# Designing a minibinder against YcfH

The target is the putative deoxyribonuclease YcfH from Bacteroidota.

Target sequence: MRLIDTHSHIYSEEFSADRDEVISRALTAGVEHIFMPNVDSTSIAAMLETRNKWPELCHVMMGVHPTSVNANYRDELAVFDKNIDDNFYVAVGEIGIDLYWDKTYLNQQRTVFEHQIDVAIQKSLPIVIHCRDSFAEVIASLRKFDKSKLRGIFHSFSGVKDQAREIFLSGDFYLGIGGVCTYKNAKFSERLFEIPIDRIVLETDAPYLTPVPFRGKRNEPAYLVYVAKKLASVYKIEEYELAEQTSKNAENLFLM

Starting binder: MEFDFKYYDPEYLDDDLDQIDPEILARVLAARGGPSRRQYRRQFERFGLEYDEEAEELYDRYLR

Backbone model:
Amino acid sequence: MRLIDTHSHIYSEEFSADRDEVISRALTAGVEHIFMPNVDSTSIAAMLETRNKWPELCHVMMGVHPTSVNANYRDELAVFDKNIDDNFYVAVGEIGIDLYWDKTYLNQQRTVFEHQIDVAIQKSLPIVIHCRDSFAEVIASLRKFDKSKLRGIFHSFSGVKDQAREIFLSGDFYLGIGGVCTYKNAKFSERLFEIPIDRIVLETDAPYLTPVPFRGKRNEPAYLVYVAKKLASVYKIEEYELAEQTSKNAENLFLM
Amino acid sequence: MEFDFKYYDPEYLDDDLDQIDPEILARVLAARGGPSRRQYRRQFERFGLEYDEEAEELYDRYLR
Repeated sequence: MRLIDTHSHIYSEEFSADRDEVISRALTAGVEHIFMPNVDSTSIAAMLETRNKWPELCHVMMGVHPTSVNANYRDELAVFDKNIDDNFYVAVGEIGIDLYWDKTYLNQQRTVFEHQIDVAIQKSLPIVIHCRDSFAEVIASLRKFDKSKLRGIFHSFSGVKDQAREIFLSGDFYLGIGGVCTYKNAKFSERLFEIPIDRIVLETDAPYLTPVPFRGKRNEPAYLVYVAKKLASVYKIEEYELAEQTSKNAENLFLM
Repeated sequence: MEFDFKYYDPEYLDDDLDQIDPEILARVLAARGGPSRRQYRRQFERFGLEYDEEAEELYDRYLR
């Protein structure tokens, strides 16, 4: 069974002691591609180093994460603008709006988000969107652009059918489904079968959002098998069929 | 199995526990960079926990 992890931060310090073993376990589990979204200027070097060590497996995206946006956001945008010209970036991500903890920088987050969307459109790259307590704000920003030029992933989707519909009306989007779908109180997973499977991609968001049965432990790309198992049950198909369809969806998006 | 509080997301803590222990909540919040006192209080409200003198003592112990 082959798997694609569309969203993982395996370059982070969380993995510095055992990254080689993490990669080995991912390969053994059938993970063929790991997509690594940037966070900010401080994470670029580690991200590129990880890609350079495993260039067939690991793919990189350039972006400024909304939680890294503060009063000095122009410095982060300058670094983004300088780096995005490199030909090896496969997407613009992780970008978006996060209002979970703090709403102070909403205006700055919106400015950074929309700038990066505009650059992604100019370069014909997909966008990988972080949306936390900000669905209305994210949709409002997307509506400022020609929807025929928007494509990407809504990362870590845990919304309802009506939100999925709004997303699909906004552009050519996939929904990133990760470990949250395995949680006992994750009600969205009970109705996920109502969303077309050809719009679903798998993710871990490693080191975070660890699937059952490994809650409380560091997540890793090899645990994608537990997300695939849960979703196969939800869609009432075999695990290898779920894995193949979601891998094809990811290949379609990233033009592989 | 050894648990590390930094790998629990506060948003999904009630999926892991039948009842949210105020001390566990404070330690999870601290492990992930610790919110301001206002944000910490909002997390108690989110889980239906009383914000009392014990909650203030836990903030001073783990998040200050």

Every structure and binding outcome described here comes from computation, and none has been measured in an experiment.

## The binder's N-terminal loop

How does the starting design respond to Phe3Glu/Pro10Leu/Glu11Trp?

Result: The mutant is predicted to be severely damaging, and the model cannot place it reliably. In the starting design, binder Phe3 rests against target Gly216, and binder Pro10 against target Trp101. Binder Glu11 touches target Tyr100 and forms a salt bridge with target Arg132. Tryptophan cannot replace that charge pairing, although any of the edits could contribute.

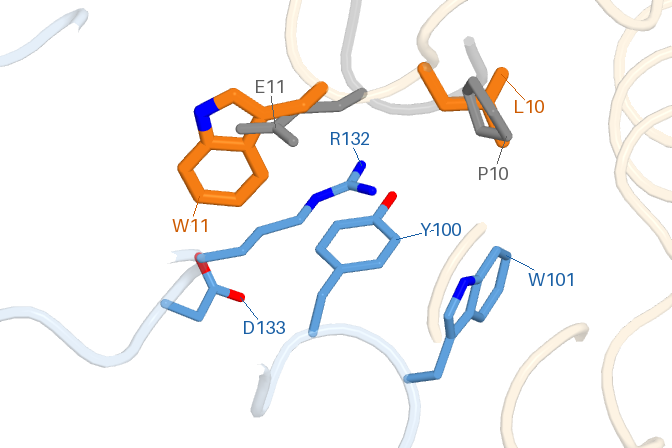
Glu11Trp and Pro10Leu near target Tyr100, Trp101, Arg132 and Asp133, with old side chains gray, new ones orange and target residues blue. Throughout, dashed lines are the polar contacts of just the one model drawn; the text goes by what most predictions agree on, which may be fewer bonds.

What does Glu2Gln/Asp4Asn/Lys6Tyr do to the same loop?

Result: It is predicted to diminish binding greatly, leaving no dependable bound arrangement. Binder Glu2 only grazes target Gly216, while binder Asp4 makes a backbone-to-backbone hydrogen bond with that glycine, which asparagine could in principle keep. The likelier problem is that tyrosine removes binder Lys6's salt bridge with target Glu14.

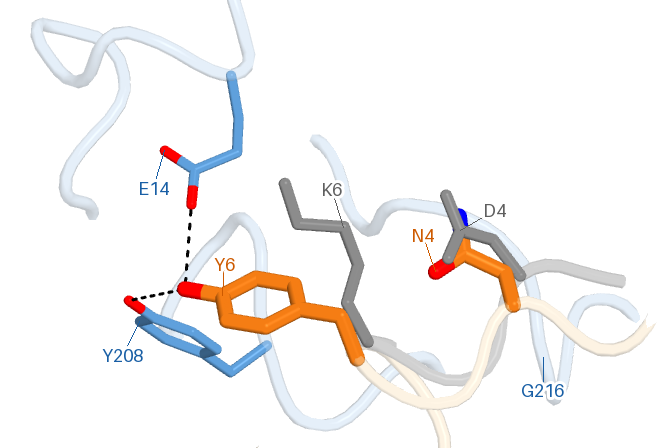
Lys6Tyr and Asp4Asn with target Glu14, Tyr208 and Gly216.

How does Glu2Trp/Tyr7Gln/Glu11Tyr compare with the starting design?

Result: This mutant is far less likely to bind, by the model, and its position is uncertain. Binder Tyr7 normally hydrogen-bonds to target Glu14 and lies against target Pro207, Lys217 and Arg218. Glutamine lacks that broad ring, and binder position 11 again loses the charge that pairs with target Arg132. Either loss could matter.

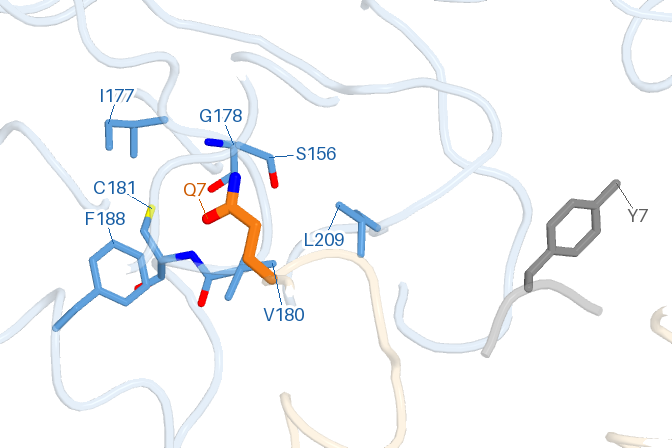
Tyr7Gln, overlaid on the earlier design's pose, with target residues including Val180, Phe188 and Leu209.

What follows from Asp14Lys/Leu17Phe/Ile24Leu, spanning the loop and helix 1?

Result: The predicted effect is positive, and this mutant becomes the best design so far. Binder Lys14 keeps the aspartate's backbone hydrogen bond to target Asn185, and binder positions 17 and 24 make no lasting target contact before or after. Elsewhere, binder Arg46 gains a salt bridge with target Asp133. The benefit may be indirect, since contacts at the edited positions do not explain it.

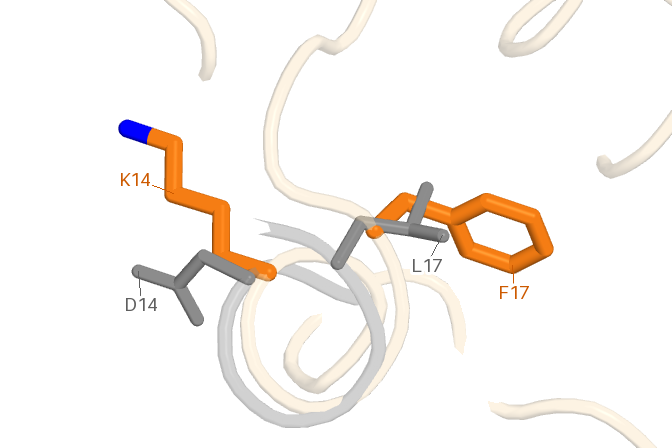
Asp14Lys and Leu17Phe, with no target residue close enough to draw.

With those edits carried forward, what is the effect of Tyr7Asn/Glu11Val?

Result: The pair is predicted to be very harmful, and no reliable complex emerges. Asparagine removes the binder ring that lies against target Glu14, Pro207 and Arg218. Valine removes the carboxylate paired with target Arg132, from a residue that also touches and hydrogen-bonds to target Tyr100. The two costs cannot be separated.

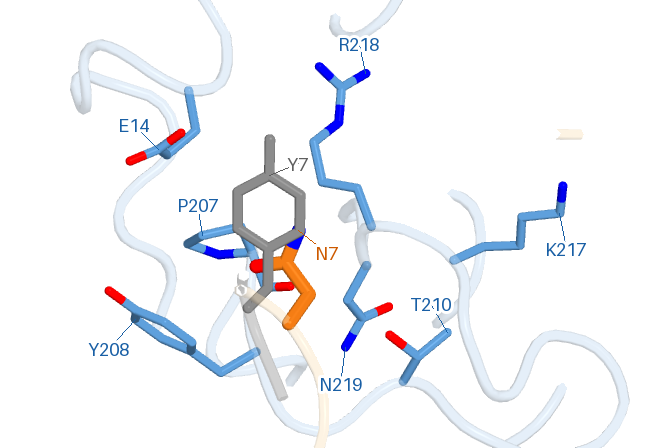
Tyr7Asn, overlaid on the earlier design's pose, with target residues including Glu14, Pro207 and Arg218.

## Around target Arg215 and Gly216

What happens with the loop edits Phe3Tyr/Ser36Thr?

Result: They are predicted to be advantageous, and both join the best design so far. Binder Tyr3 lies against target Arg215 and Gly216 just as phenylalanine does, keeping a flat ring while adding a hydroxyl. Binder position 36 has no persistent target contact in either form. Packing is lost between binder Lys6 and target Glu14, and between binder Tyr8 and target Arg215, so the contacts leave the gain unexplained.

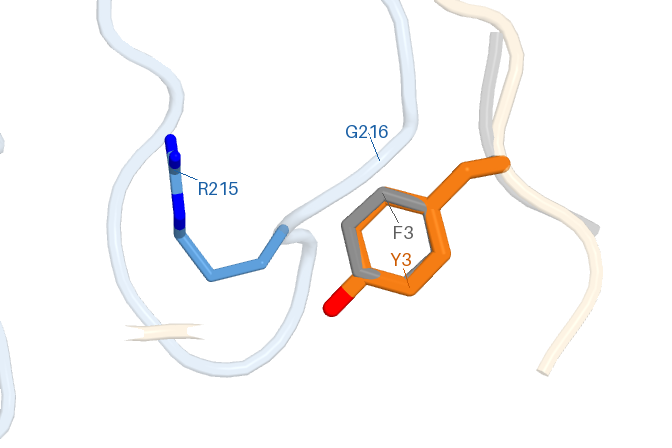
Phe3Tyr beside target Arg215 and Gly216.

How does this design respond to Tyr8Ile/Asp16Val?

Result: The predicted effect is strongly negative, with no trustworthy placement on the target. Both original residues engage target Arg215, binder Tyr8 through a hydrogen bond and binder Asp16 through packing and a salt bridge. The hydrocarbon replacements cannot form those polar bonds, but they also change shape, so lost polarity need not be the cause.

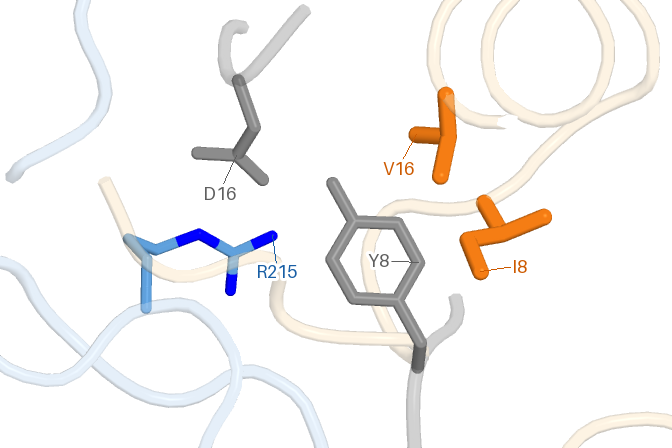
Asp16Val and Tyr8Ile, overlaid on the earlier design's pose, with target Arg215.

What about Tyr8Ile/Asp21Thr/Pro35Ile?

Result: This combination is predicted to be tolerated, with about the same outcome as the best design so far, and is not carried forward. Binder Ile8 trades the hydrogen bond to target Arg215 for packing against target Gly216. Binder Ile35 reaches target Trp101, while position 21 stays out of steady contact. Binder Lys6 and Tyr7 gain polar bonds to target Glu14, but binder Asp15 loses its hold on target Asn185. These changes may cancel, and the tolerance of Ile8 casts suspicion on Val16 in the previous mutant.

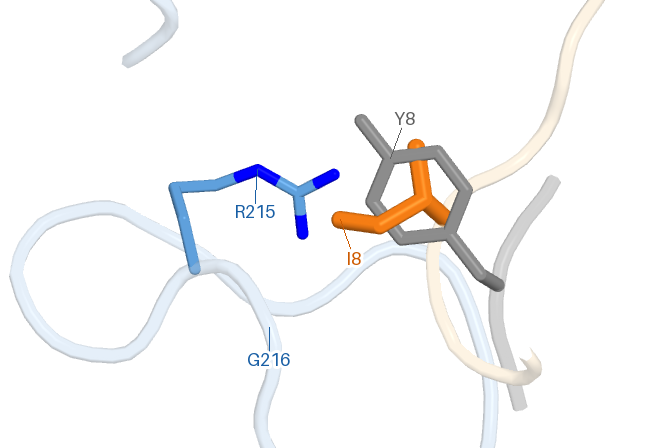
Tyr8Ile beside target Arg215 and Gly216.

How do the polar replacements Tyr8Asp/Glu11Asp/Asp16Gln fare?

Result: They are predicted to diminish binding. Binder Asp8 forms a salt bridge with target Arg215, which Gln16 now only brushes. Binder Asp11 keeps the bridge to target Arg132 but loses contact with target Tyr100. Neighbouring binder residues also lose packing, Asp9 and Tyr12 with target Leu209, and Pro10 with target Trp101. The shorter acid may shift the loop, at a cost that new bonds from binder Lys6 and Tyr7 do not repay.

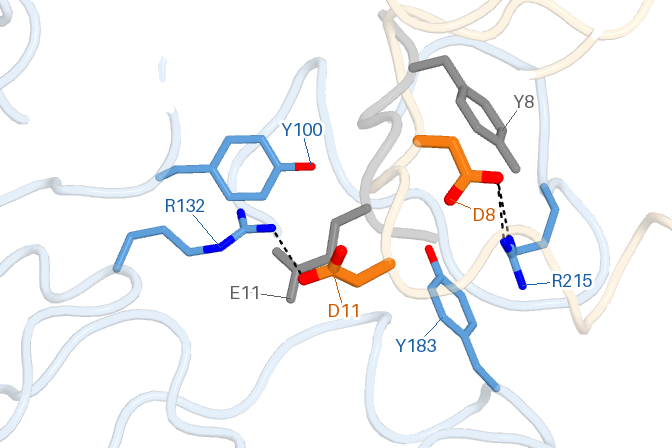
Glu11Asp and Tyr8Asp with target Tyr100, Arg132, Tyr183 and Arg215.

What comes of Lys14Ser/Asp16Trp/Gln39Ile, in the loop and helix 2?

Result: By the model, this mutant is much less likely to bind. Binder Ser14 adds a hydrogen bond to target Asn185, and Ile39 sits more closely against target Trp101 and Asp102. Binder Trp16 touches target Arg215, whose salt bridge passes to binder Asp15. However, binder Tyr3 leaves target Arg215 and Gly216, and binder Tyr8 loses its hydrogen bond to that arginine. The bulky indole may disturb this patch.

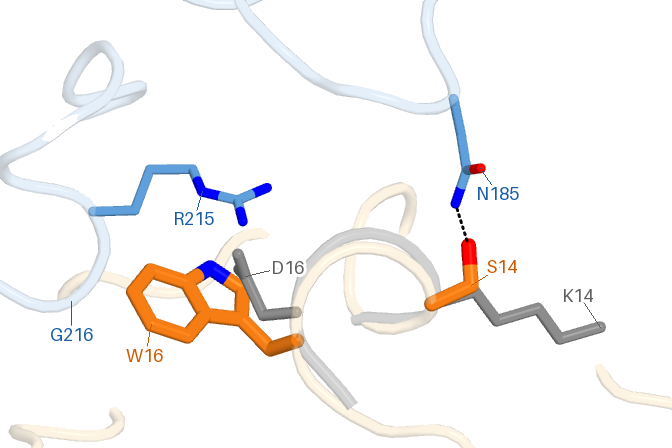
Lys14Ser and Asp16Trp with target Asn185, Arg215 and Gly216.

## The helices at target Trp101, and the loop near target Asn185 and Arg215

What does Leu29Val/Gln43Tyr, with an edit in each helix, do?

Result: It is predicted to be highly damaging. Binder Leu29 touches target Trp101, which the shorter valine no longer reliably reaches. Binder Tyr43 still lies against target Tyr100 and Trp101 but lacks glutamine's hydrogen bond to the former. Binder Pro10 and Arg32 also lose the tryptophan, suggesting that the cluster around it loosens.

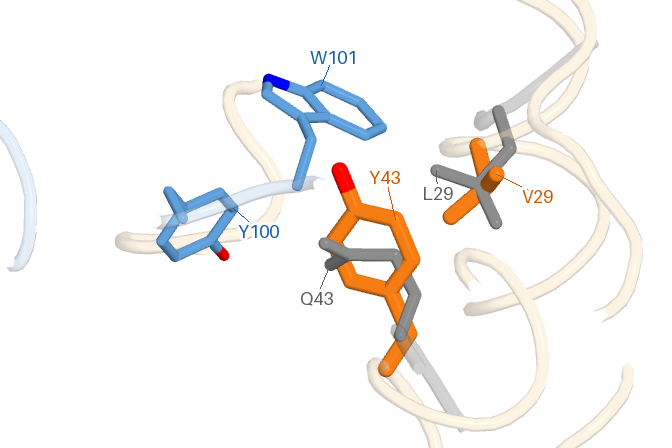
Gln43Tyr and Leu29Val with target Tyr100 and Trp101.

How does Tyr3Phe/Lys14Asp/Arg32His compare with the best design so far?

Result: The predicted effect is large and negative. Binder Phe3 keeps target Gly216 but loses target Arg215, and binder Asp14 retains the backbone bond to target Asn185. In helix 1, His32 loses the contact that arginine's long side chain makes with target Trp101. Shorter reach may matter, but the other edits undo parts of earlier improvements, so the cause is unresolved.

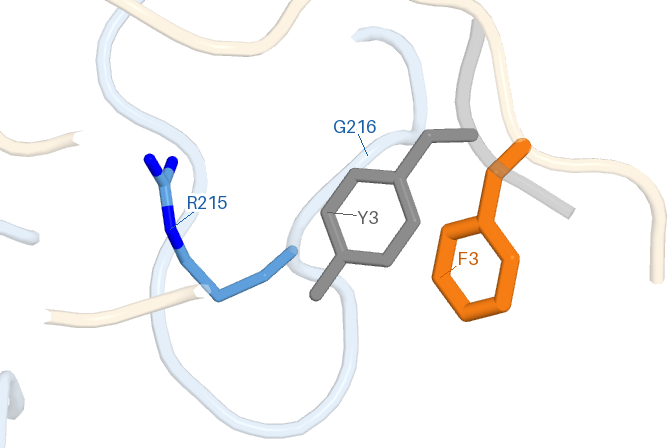
Tyr3Phe beside target Arg215 and Gly216.

What is the outcome of Asp15Ser/Leu29Met/Gln39His?

Result: These edits are predicted to diminish binding sharply. Binder Asp15 rests against target Tyr183 and hydrogen-bonds to both the backbone and side chain of target Asn185, whereas the smaller, neutral serine hardly reaches them. Binder Met29 loses target Trp101, and binder Arg38 loses a salt bridge with target Asp102. Binder His39 gains packing and hydrogen bonds at target Tyr100 and Trp101, apparently too little to compensate.

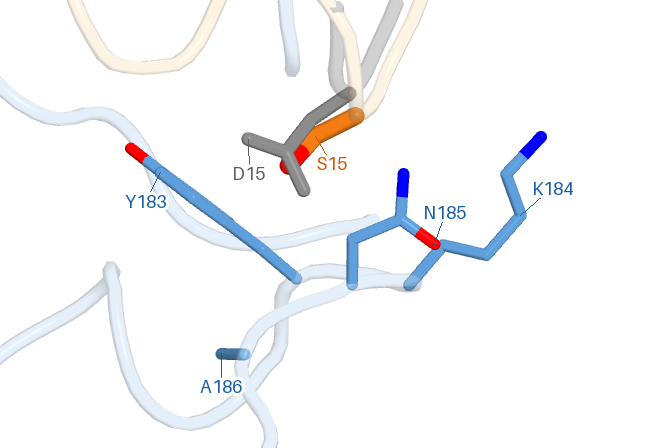
Asp15Ser with target Tyr183, Lys184, Asn185 and Ala186.

What happens with Tyr8Ile/Asp16Leu/Glu50Pro, all in loops?

Result: The mutant is predicted to boost binding and becomes the best design so far. Binder Ile8 exchanges the hydrogen bond to target Arg215 for contact with target Gly216. Binder Leu16 stays against that arginine without a salt bridge, and position 50 has no stable target contact either way. Hydrogen bonds appear from binder Tyr12's backbone to target Arg215 and from binder Asp15 to target Lys184's backbone, although binder Asp18 loses its bridge to that lysine. Leucine may fit along arginine's hydrocarbon stem better than valine, glutamine or tryptophan, but no edit is isolated here.

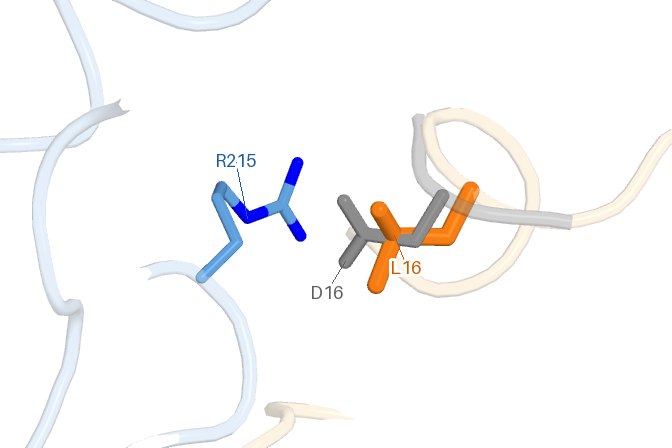
Asp16Leu beside target Arg215.

## The loop facing target Glu14 and Tyr183

Building on that design, what does Phe5Leu/Lys6Phe/Pro35Ile do?

Result: It is predicted to be severely harmful, and the model finds no convincing complex. Binder Phe5 and Pro35 have no regular target contacts to lose, though they may shape the binder itself. Binder Lys6 lies against target Glu14 and forms a salt bridge with it, which phenylalanine cannot do.

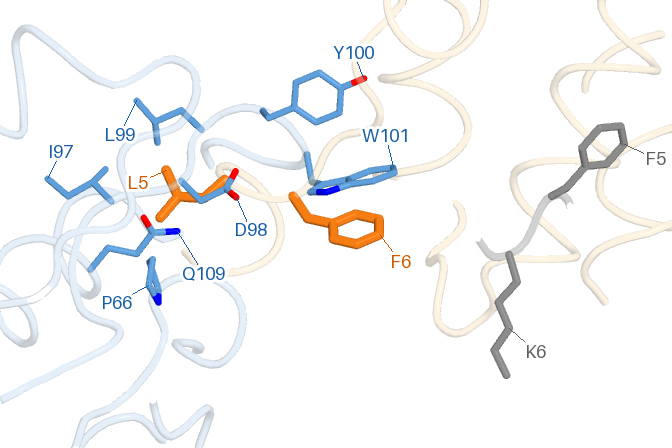
Phe5Leu and Lys6Phe, overlaid on the earlier design's pose, with target residues including Leu99, Tyr100 and Trp101.

How does Lys6Phe/Asp18Glu fare?

Result: Binding is far less likely, by the model, and the placement is again unreliable. The edit at binder position 18 preserves the charge of a residue with no sustained target contact. Losing the lysine opposite target Glu14 is therefore the more plausible cause.

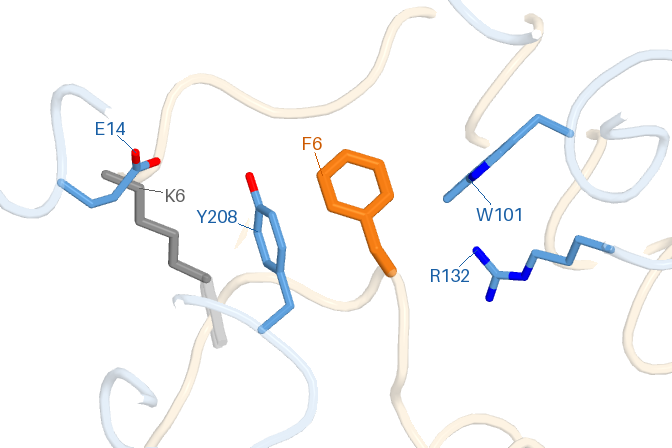
Lys6Phe, overlaid on the earlier design's pose, with target Glu14, Trp101, Arg132 and Tyr208.

What follows from Ile8Lys/Tyr12Thr/Leu16Asp?

Result: The edits are predicted to be very damaging, with no clear binding arrangement. Binder Tyr12 spans target Val180, Tyr183 and Leu209, a largely hydrophobic surface that threonine is probably too small to cover. Binder Lys8 replaces the isoleucine against target Gly216 and may bring positive charge near target Arg215. Binder Asp16 appears in earlier well-placed designs, making it a weaker suspect.

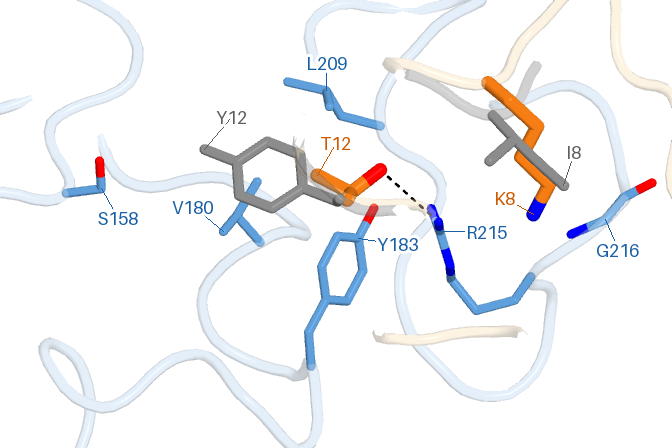
Tyr12Thr and Ile8Lys with target residues including Val180, Tyr183, Leu209 and Arg215.

What is the effect of Lys6Phe/Pro35Ile?

Result: The predicted effect is strongly negative, and the mutant cannot be positioned with confidence. Binder Pro35 has no steady target partner, and isoleucine there is tolerated in an earlier combination. Every mutant replacing binder Lys6 fares much worse, which points to its salt bridge with target Glu14. However, the lysine is never edited alone, and all its replacements are aromatic, so bulk could also contribute.

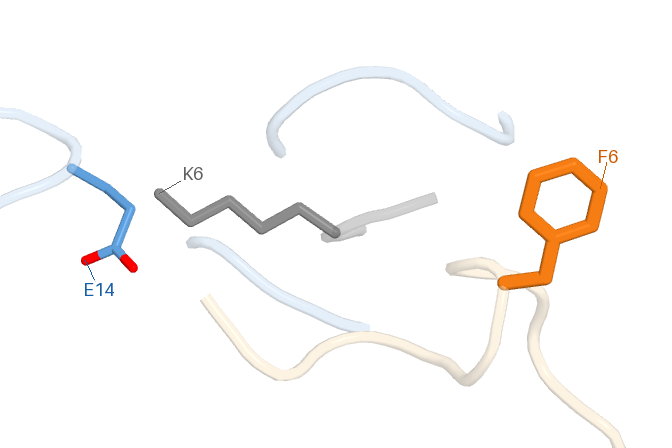
Lys6Phe, overlaid on the earlier design's pose, with target Glu14.

## The whole interface

The overall best design carries Phe3Tyr/Tyr8Ile/Asp14Lys/Asp16Leu/Leu17Phe/Ile24Leu/Ser36Thr/Glu50Pro. By the model, it is far more likely to bind than the starting design, and its interface is predicted with confidence.

Final binder: MEYDFKYIDPEYLKDLFDQIDPELLARVLAARGGPTRRQYRRQFERFGLPYDEEAEELYDRYLR

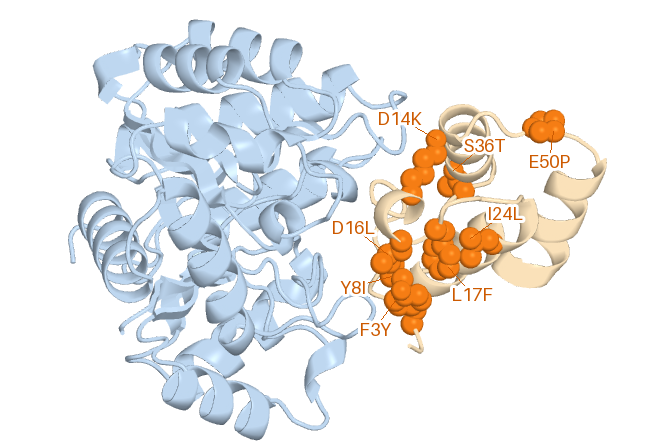
The final complex, with the target pale blue, the binder pale orange and side chains that differ from the start as orange spheres.

The predictions favor a binder loop that matches the target's charges: Lys6 opposite target Glu14, Asp9 and Glu11 opposite target Arg132, and Asp15 pairing with target Arg215 while hydrogen-bonding to the backbone of target Lys184 and Asn185. They also favor aromatic rings at binder positions 3, 7 and 12, against target Arg215 and Gly216, Pro207 and Arg218, and Val180, Tyr183 and Leu209, respectively. Binder Asp4 holds target Gly216 through its backbone, and medium-sized hydrophobic residues, Ile8 and Leu16, suit the same region.

From the helices, the predictions favor surrounding target Tyr100 and Trp101 with hydrophobic Leu29, polar Gln39 and Gln43, and the long arginines at positions 42 and 46, the latter also pairing with target Asp133.

They disfavor aromatic residues at binder position 6, uncharged ones at 11, smaller side chains at 7, 12, 15 or 32, valine or tryptophan at 16, and valine or methionine at 29. Because every mutant combines edits, each of these preferences remains an inference.